How can a helical binder cover an oily patch of beta strands while also satisfying the polar groups around it? That is the problem posed by this site on a phage protein, where valine, leucine, isoleucine and alanine lie beside asparagine, serine and aspartate. Burying hydrocarbon is favorable, but polar groups stripped of water need new partners.

The target sequence: MKVTLPKTLDEKVFISPDEMESDKVYSFGPILAAKTNTDGIISVDSRDNDVVPFDDDGAFYEWLSDNNLPVNGELTPYQMQIIIK

The starting design, a 70-residue minibinder that meets the target with two helices: SPALEREAARLISLIRKIEEVMDMVERSGALSESEKRDLLRVLALLRDYLRFQLQMTIRAIEAERRAQSQ

Co-folded model of the target and the binder:
Amino acid sequence: MKVTLPKTLDEKVFISPDEMESDKVYSFGPILAAKTNTDGIISVDSRDNDVVPFDDDGAFYEWLSDNNLPVNGELTPYQMQIIIK
Amino acid sequence: SPALEREAARLISLIRKIEEVMDMVERSGALSESEKRDLLRVLALLRDYLRFQLQMTIRAIEAERRAQSQ
Repeated sequence: MKVTLPKTLDEKVFISPDEMESDKVYSFGPILAAKTNTDGIISVDSRDNDVVPFDDDGAFYEWLSDNNLPVNGELTPYQMQIIIK
Repeated sequence: SPALEREAARLISLIRKIEEVMDMVERSGALSESEKRDLLRVLALLRDYLRFQLQMTIRAIEAERRAQSQ
């Protein structure tokens, strides 16, 4: 008999850049990113104090891959608190 | 802790950088009003998340100082 971990304990929303939703902030390791209304992405690299735009999710994915960064992102837990305010 | 203080300084610097970019977007003569609105919205989302992180980091520093001083 296999016992599987409860889904809620492992239920992190891991998404690829093409799955990002508007008005939400995601983390790809040290990179924070949000999607524009034109399907572009604005990223912030917390390590390098840099704001970098990308034309689309494909460009962002390739950049993440080329820089050995996670290509799947996680919805930041504090985003929900910001929206409620 | 030196790590928390370094984190706070890094967050302050990032927020300042985002605010500088927002200022450039607002002053741009090359962007339409729709483009300005979209970029400012996204930049504000990122800035507000970092402000929240900074607030939490500062509260952690304050809590450490109180615990050390008894």

All structures and binding effects here are model predictions, and experiments might disagree. Mutations always refer to the binder, and each round builds on the running best, initially the starting design.

In the binder's second helix, Leu46 rests against target Val25, Leu32, Ala33, Ala34, Ile42 and Val44. What does p.Leu46Pro do?

Computed binding goes down sharply, and the variant has no reliable placement on the target. Proline lacks the backbone NH that a helix needs for hydrogen bonding, so it probably distorts the helix while also giving up leucine's packing.

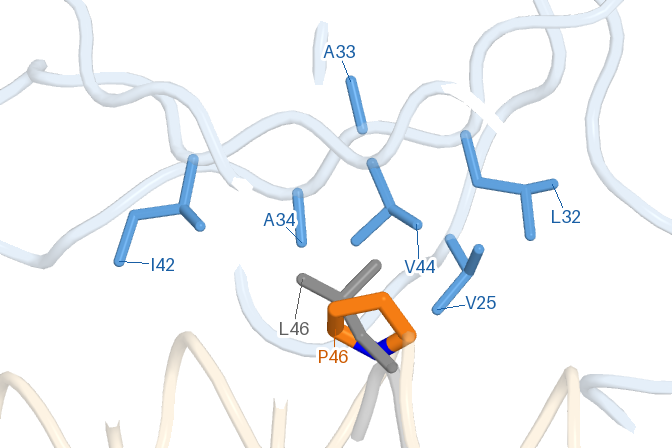
Here p.Leu46Pro is laid onto the earlier pose, with the old side chain gray, the new one orange, and target residues including Leu32, Ile42 and Val44 blue. Throughout, dashed lines are the polar contacts of just the one model drawn; the text counts only contacts that most of the models share.

Binder Asp38 touches target Thr36 and hydrogen-bonds to Asn37, while binder Arg41 hydrogen-bonds to target Ser22 and Asn37 and forms a salt bridge with Asp23. How does p.Asp38Phe + p.Arg41Asn fare?

It is predicted to bind far worse, and its new contacts are uncertain. Phenylalanine's side chain cannot replace the hydrogen bonds, and asparagine has neither arginine's reach nor its charge. Either change could undo this polar network.

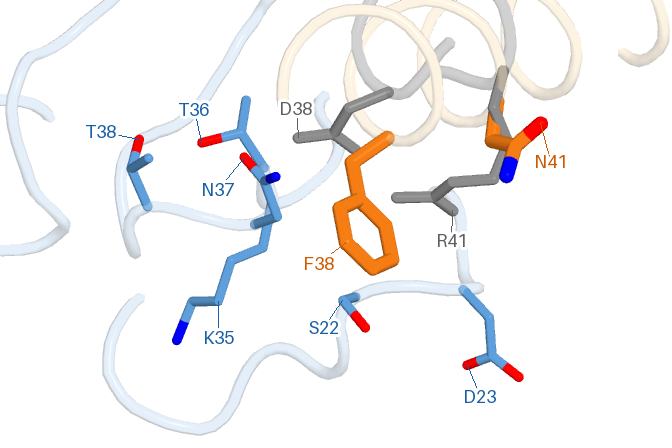
The mutations p.Asp38Phe + p.Arg41Asn appear with target Ser22, Asp23, Thr36 and Asn37.

Asp48, in the binder's second helix, makes no lasting contact with the target. What follows from p.Asp48Leu?

A large drop in computed binding follows, with no dependable bound arrangement. The contacts do not explain it. Perhaps an oily group in place of a small polar one favors competing ways of folding or docking.

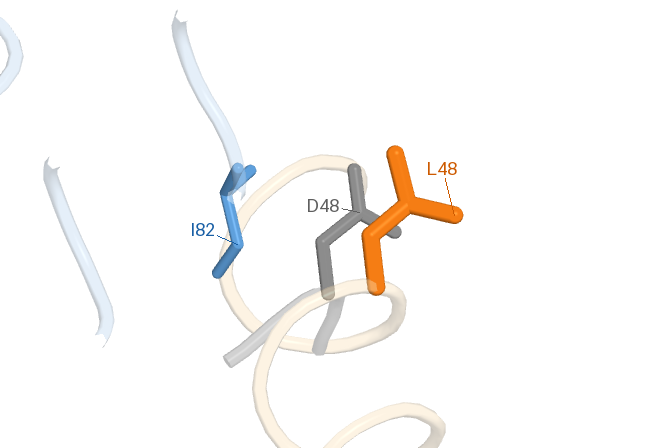
An overlay on the earlier pose shows p.Asp48Leu with target Ile82.

On the first helix, binder Ser13 hydrogen-bonds to target Asn49. What happens when p.Ser13Ala removes its hydroxyl?

Computed binding stays about level, and the mutation is not kept. Alanine only grazes target Asn49, suggesting that the hydrogen bond adds little, perhaps because water can serve as a substitute partner.

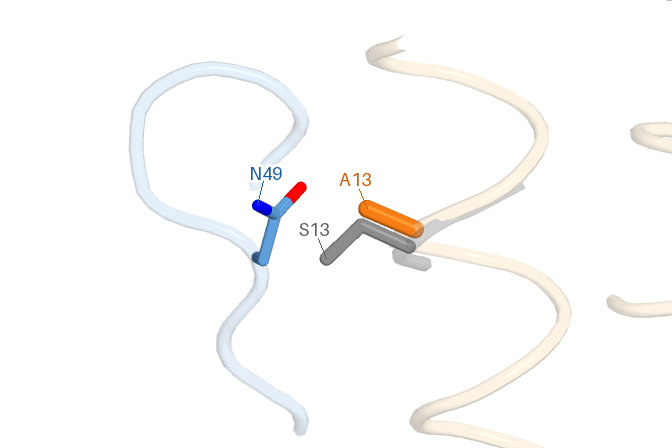
The mutation p.Ser13Ala is drawn with target Asn49.

Binder Leu46 covers the hydrophobic patch, Asp48 has no steady partner, and Phe52 lies against target Tyr78. Where does p.Leu46Ile + p.Asp48Asn + p.Phe52Gln leave the design?

It is predicted to bind about as well as before, so the running best stands. Ile46 still meets target Val25, Leu32, Ala34 and Val44, while Asn48 and Gln52 make no lasting contacts. Binder Lys17 now packs against target Asn49, and binder Tyr49 trades target Tyr78 for Pro77. Isoleucine and asparagine plausibly preserve enough of the original size and polarity, although gains and losses could be cancelling.

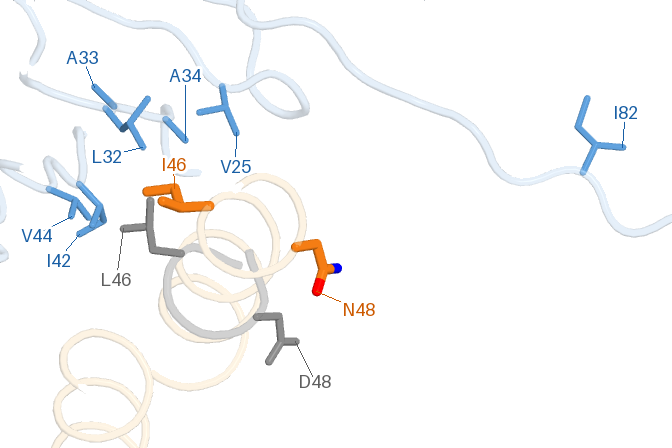
This view shows p.Leu46Ile + p.Asp48Asn with target residues including Val25, Leu32, Ala34, Val44 and Ile82.

Binder Lys17 brushes target Asn49 and Val51, and binder Leu43 leans on target Ile42. What is the effect of p.Lys17Glu + p.Leu43Ile?

Computed binding falls steeply, leaving the interface unresolved. Glutamate may be repelled by nearby target Asp50, and isoleucine, which branches close to the backbone, may fit less well than leucine. This round cannot separate the two.

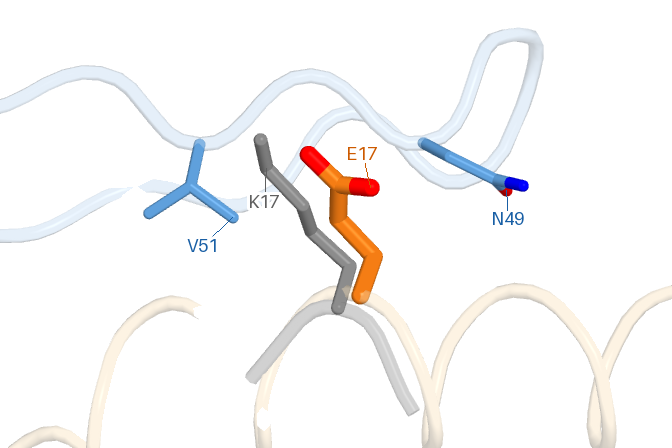
Target Asn49 and Val51 are shown with p.Lys17Glu.

Binder Asp48 still has no steady target partner. How does an aromatic ring do there, in p.Asp48Tyr?

The variant is predicted to bind worse and cannot be placed with confidence. Since leucine also lowers computed binding while asparagine is tolerated in combination, the position seems to prefer a small polar side chain, for reasons the contacts do not reveal.

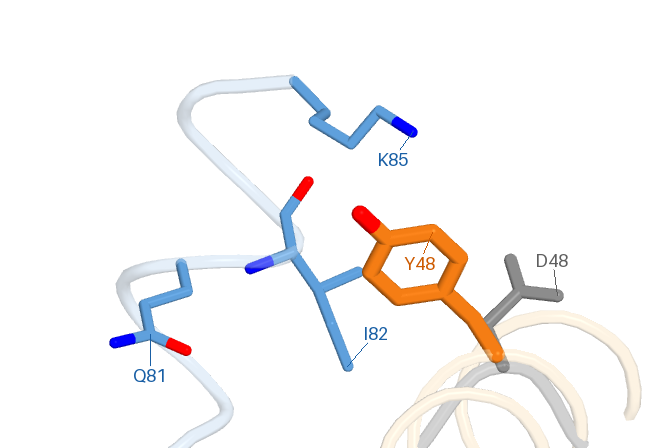
Laid onto the earlier pose, p.Asp48Tyr appears with target Gln81, Ile82 and Lys85.

Binder Leu14 nestles against target Val44, Ser46 and Asn49, and its backbone hydrogen-bonds to that asparagine. Binder Asp38 engages target Thr36 and Asn37. What comes of p.Leu14Asn + p.Asp38Leu?

Predicted binding is much worse, and no trustworthy complex emerges. The pair puts an amide against a valine and a hydrocarbon where hydrogen bonds form, so either mismatch, or both, could be responsible.

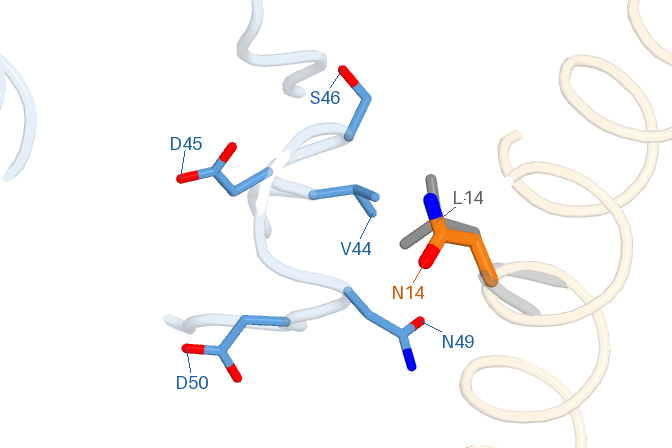
The earlier pose carries an overlay of p.Leu14Asn, with target Val44, Ser46 and Asn49.

Binder Leu14 and Leu43 lie against target Val44 and Ile42, respectively. How does the design respond to p.Leu14His + p.Leu43Met?

Computed binding goes far down, and the new side chains have no reliable contacts. Histidine's polar, flat ring is probably a poor substitute for leucine beside a valine, though flexible methionine may share the blame.

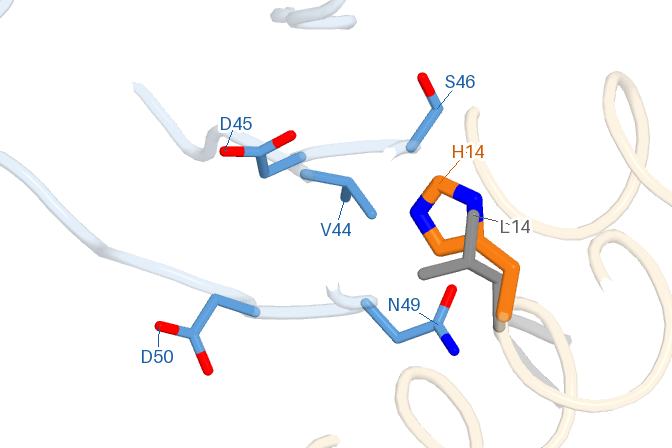
A close-up shows p.Leu14His with target Val44, Ser46 and Asn49.

Binder Leu46 sits on the strands, and one turn away, binder Tyr49 touches target Leu32, Thr76 and Tyr78. What does p.Leu46Tyr + p.Tyr49Phe bring?

This variant is predicted to bind far worse, with its position on the target unsettled. Tyrosine at 46 may be too bulky and polar for a spot that accepts leucine or isoleucine. The loss of the hydroxyl at 49 is not tested alone.

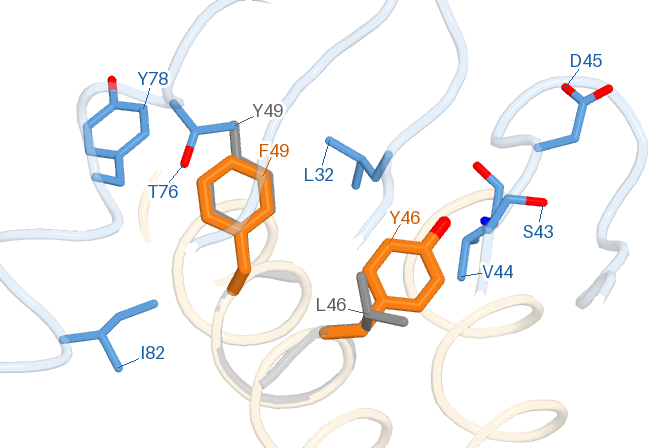
The mutations p.Leu46Tyr + p.Tyr49Phe are superimposed on the earlier pose, with target Leu32, Val44, Thr76 and Tyr78.

Binder Leu14 contacts target Val44, Ser46 and Asn49, binder Phe52 contacts target Tyr78, and binder Asp48 has no regular partner. What results from p.Leu14Met + p.Asp48Leu + p.Phe52Ala?

Computed binding goes down, and the docking is uncertain. Because p.Asp48Leu is damaging alone, it could account for the loss, so little can be concluded about the methionine or the alanine.

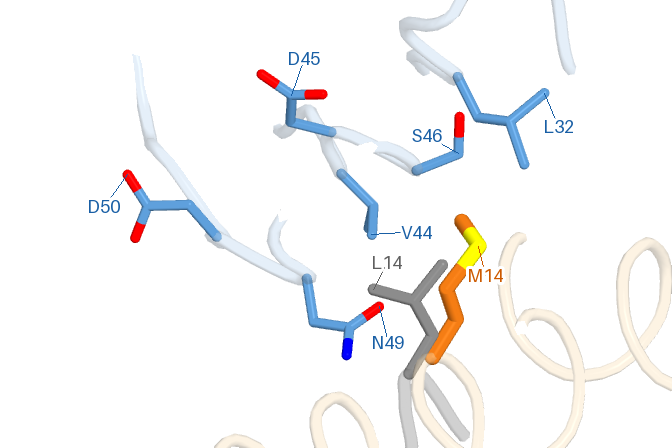
Target Leu32, Val44, Ser46 and Asn49 accompany p.Leu14Met.

Within the second helix, binder Leu45 rests on Asp23 in a target loop. How does p.Leu45Pro compare with the running best?

It is predicted to bind much worse, and no clear binding mode remains. As at neighboring position 46, proline probably disrupts the helix that holds the surrounding interface residues in place.

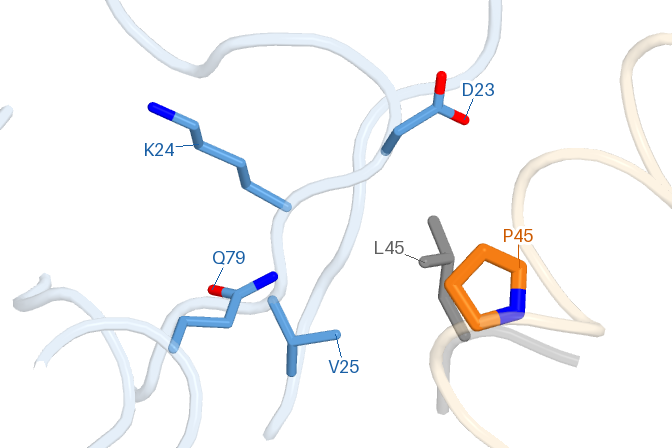
The mutation p.Leu45Pro is pictured with target Asp23, Lys24, Val25 and Gln79.

Binder Leu46 spans the patch around target Leu32 and Ile42, while binder Phe52 meets target Tyr78. Which way, if any, does p.Leu46Ala + p.Phe52Ile move the prediction?

Computed binding drops a long way, without a credible bound structure. Alanine's methyl group likely leaves the patch underfilled. Isoleucine at 52 may contribute, although the earlier glutamine variant suggests that the ring there is dispensable.

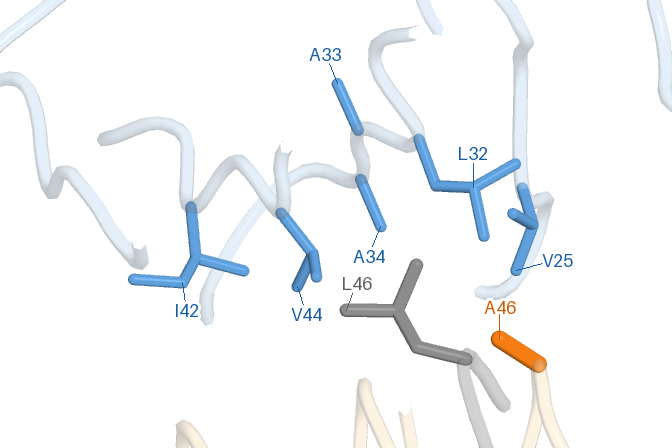
Here p.Leu46Ala is seen with target Val25, Leu32, Ala34, Ile42 and Val44.

Binder Arg10 touches and hydrogen-bonds to target Ser46, while binder Leu43 and Phe52 meet target Ile42 and Tyr78, respectively. What happens with p.Arg10Glu + p.Leu43Phe + p.Phe52Val?

The design is predicted to bind far worse, and its contacts cannot be assigned. Phenylalanine may crowd target Ile42, or glutamate may sit badly near the target's aspartates, but no single mutation can be blamed.

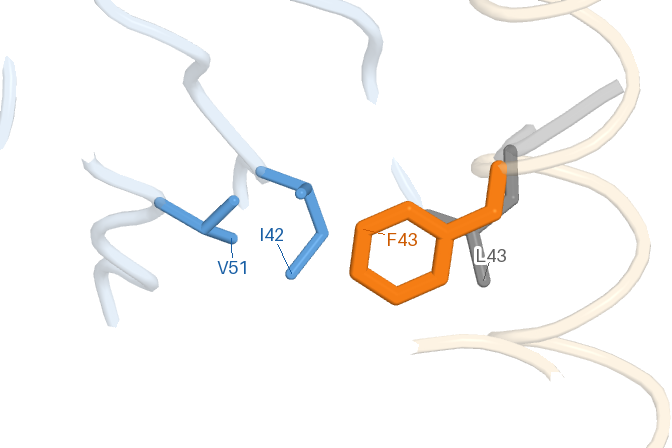
The mutation p.Leu43Phe is displayed with target Ile42 and Val51.

On the first helix, binder Lys17 skims target Asn49 and Val51, and binder Ile18 presses on target Val44. How does p.Lys17Arg + p.Ile18Val fare?

Computed binding goes up, and this variant becomes the running best. Arg17 settles against target Asn49, Val18 lightly touches target Val44 and Val51, and binder Tyr49 gains contact with target Pro77. Arginine's broad, positive tip may suit the polar edge around target Asn49 and Asp50, though the smaller valine could also help.

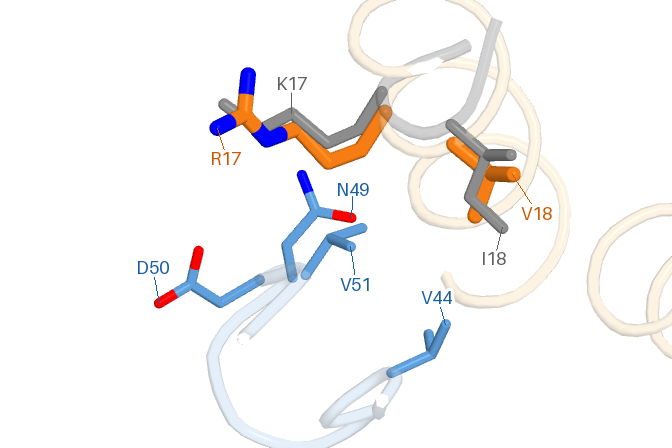
Both p.Lys17Arg and p.Ile18Val are drawn with target Val44, Asn49, Asp50 and Val51.

Binder Tyr49 now contacts target Val25, Leu32, Thr76, Pro77 and Tyr78. Binder Phe52 also meets target Tyr78, while binder Arg59 has no lasting contact. What does p.Tyr49Ala + p.Phe52Gln + p.Arg59Met do?

The result is predicted to bind better, and all three mutations carry forward. Ala49 packs against target Val25, Gln52 just reaches target Pro77 and Tyr78, and Met59 finds no steady partner. Binder Leu50 gains target Val44, while binder Leu39 loses target Ile42. Removing the bulky rings may let the helix seat more comfortably, but the individual contributions are unknown.

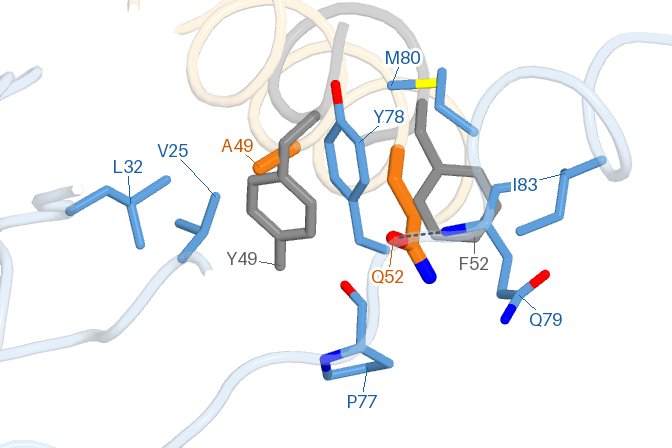
This close-up shows p.Tyr49Ala + p.Phe52Gln with target Val25, Leu32, Pro77 and Tyr78.

In this running best, binder Arg10 makes only glancing contact with target Ser46. What is the effect of p.Arg10Val?

Computed binding rises, and the mutation is kept. Val10 packs against target Ile82, as binder Glu7 and Leu11 now do, and binder Arg6 reaches target Ile84. Binder Leu50 loses its contact with target Val44. A compact hydrophobic side chain probably lets this end of the helix approach the target's isoleucines, and here the gain belongs to a single mutation.

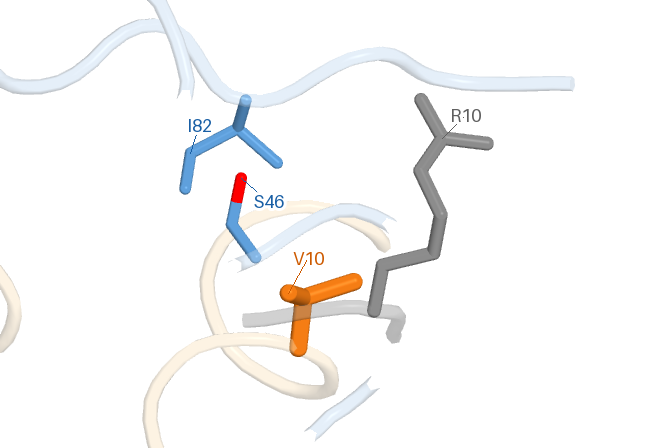
Target Ser46 and Ile82 are drawn with p.Arg10Val.

Further along the first helix, binder Val21 sits against target Val51. What does one more carbon do, in p.Val21Leu?

The variant is predicted to bind far worse, so valine stays. No convincing placement is found for the leucine design, whose longer side chain may overfill a close contact and push the helix away.

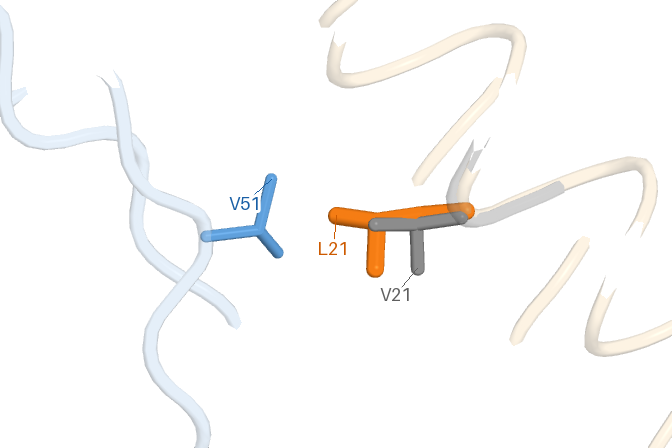
An overlay on the earlier pose shows p.Val21Leu with target Val51.

The best design overall carries p.Arg10Val + p.Lys17Arg + p.Ile18Val + p.Tyr49Ala + p.Phe52Gln + p.Arg59Met. It is predicted to bind far better than the start, and its interface is modelled with confidence.

Its sequence: SPALEREAAVLISLIRRVEEVMDMVERSGALSESEKRDLLRVLALLRDALRQQLQMTIMAIEAERRAQSQ

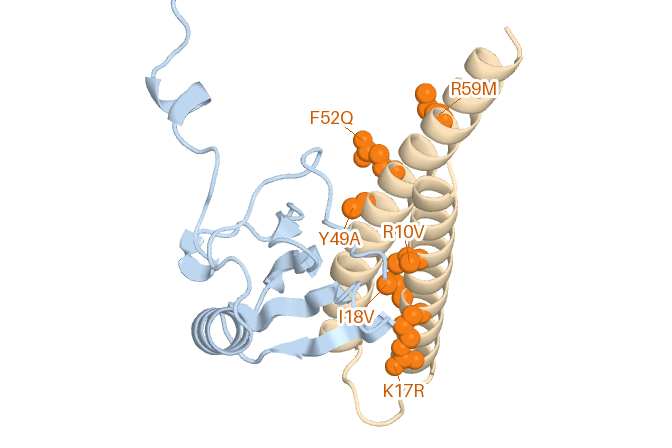
The whole final complex shows the target in pale blue, the binder in pale orange, and side chains that differ from the start as orange spheres.

For this target, the predictions favor closely fitted aliphatic side chains at the center. Binder position 46 takes leucine, or possibly isoleucine, over target Leu32, Ala34 and Val44, flanked by binder Val42 and Leu50. On the first helix, binder Leu14 covers target Val44, binder Val21 fits target Val51, and binder Val10 extends the interface to target Ile82.

At the rim, the modelled interface uses polar partners: binder Asp38 and Arg41 hydrogen-bond to target Asn37, binder Arg17 forms a salt bridge with target Asp50, and binder Gln53 hydrogen-bonds to the backbone of target Met80. The predictions also favor a small polar residue at binder position 48, and need no aromatic rings at 49 or 52. They disfavor proline in the second helix, leucine at 21, and leucine or tyrosine at 48. Less certainly, since the evidence comes from combined mutations, they argue against polar residues at 14, hydrophobic ones at 38, a negative charge at 17, and anything much larger or smaller than leucine at 46.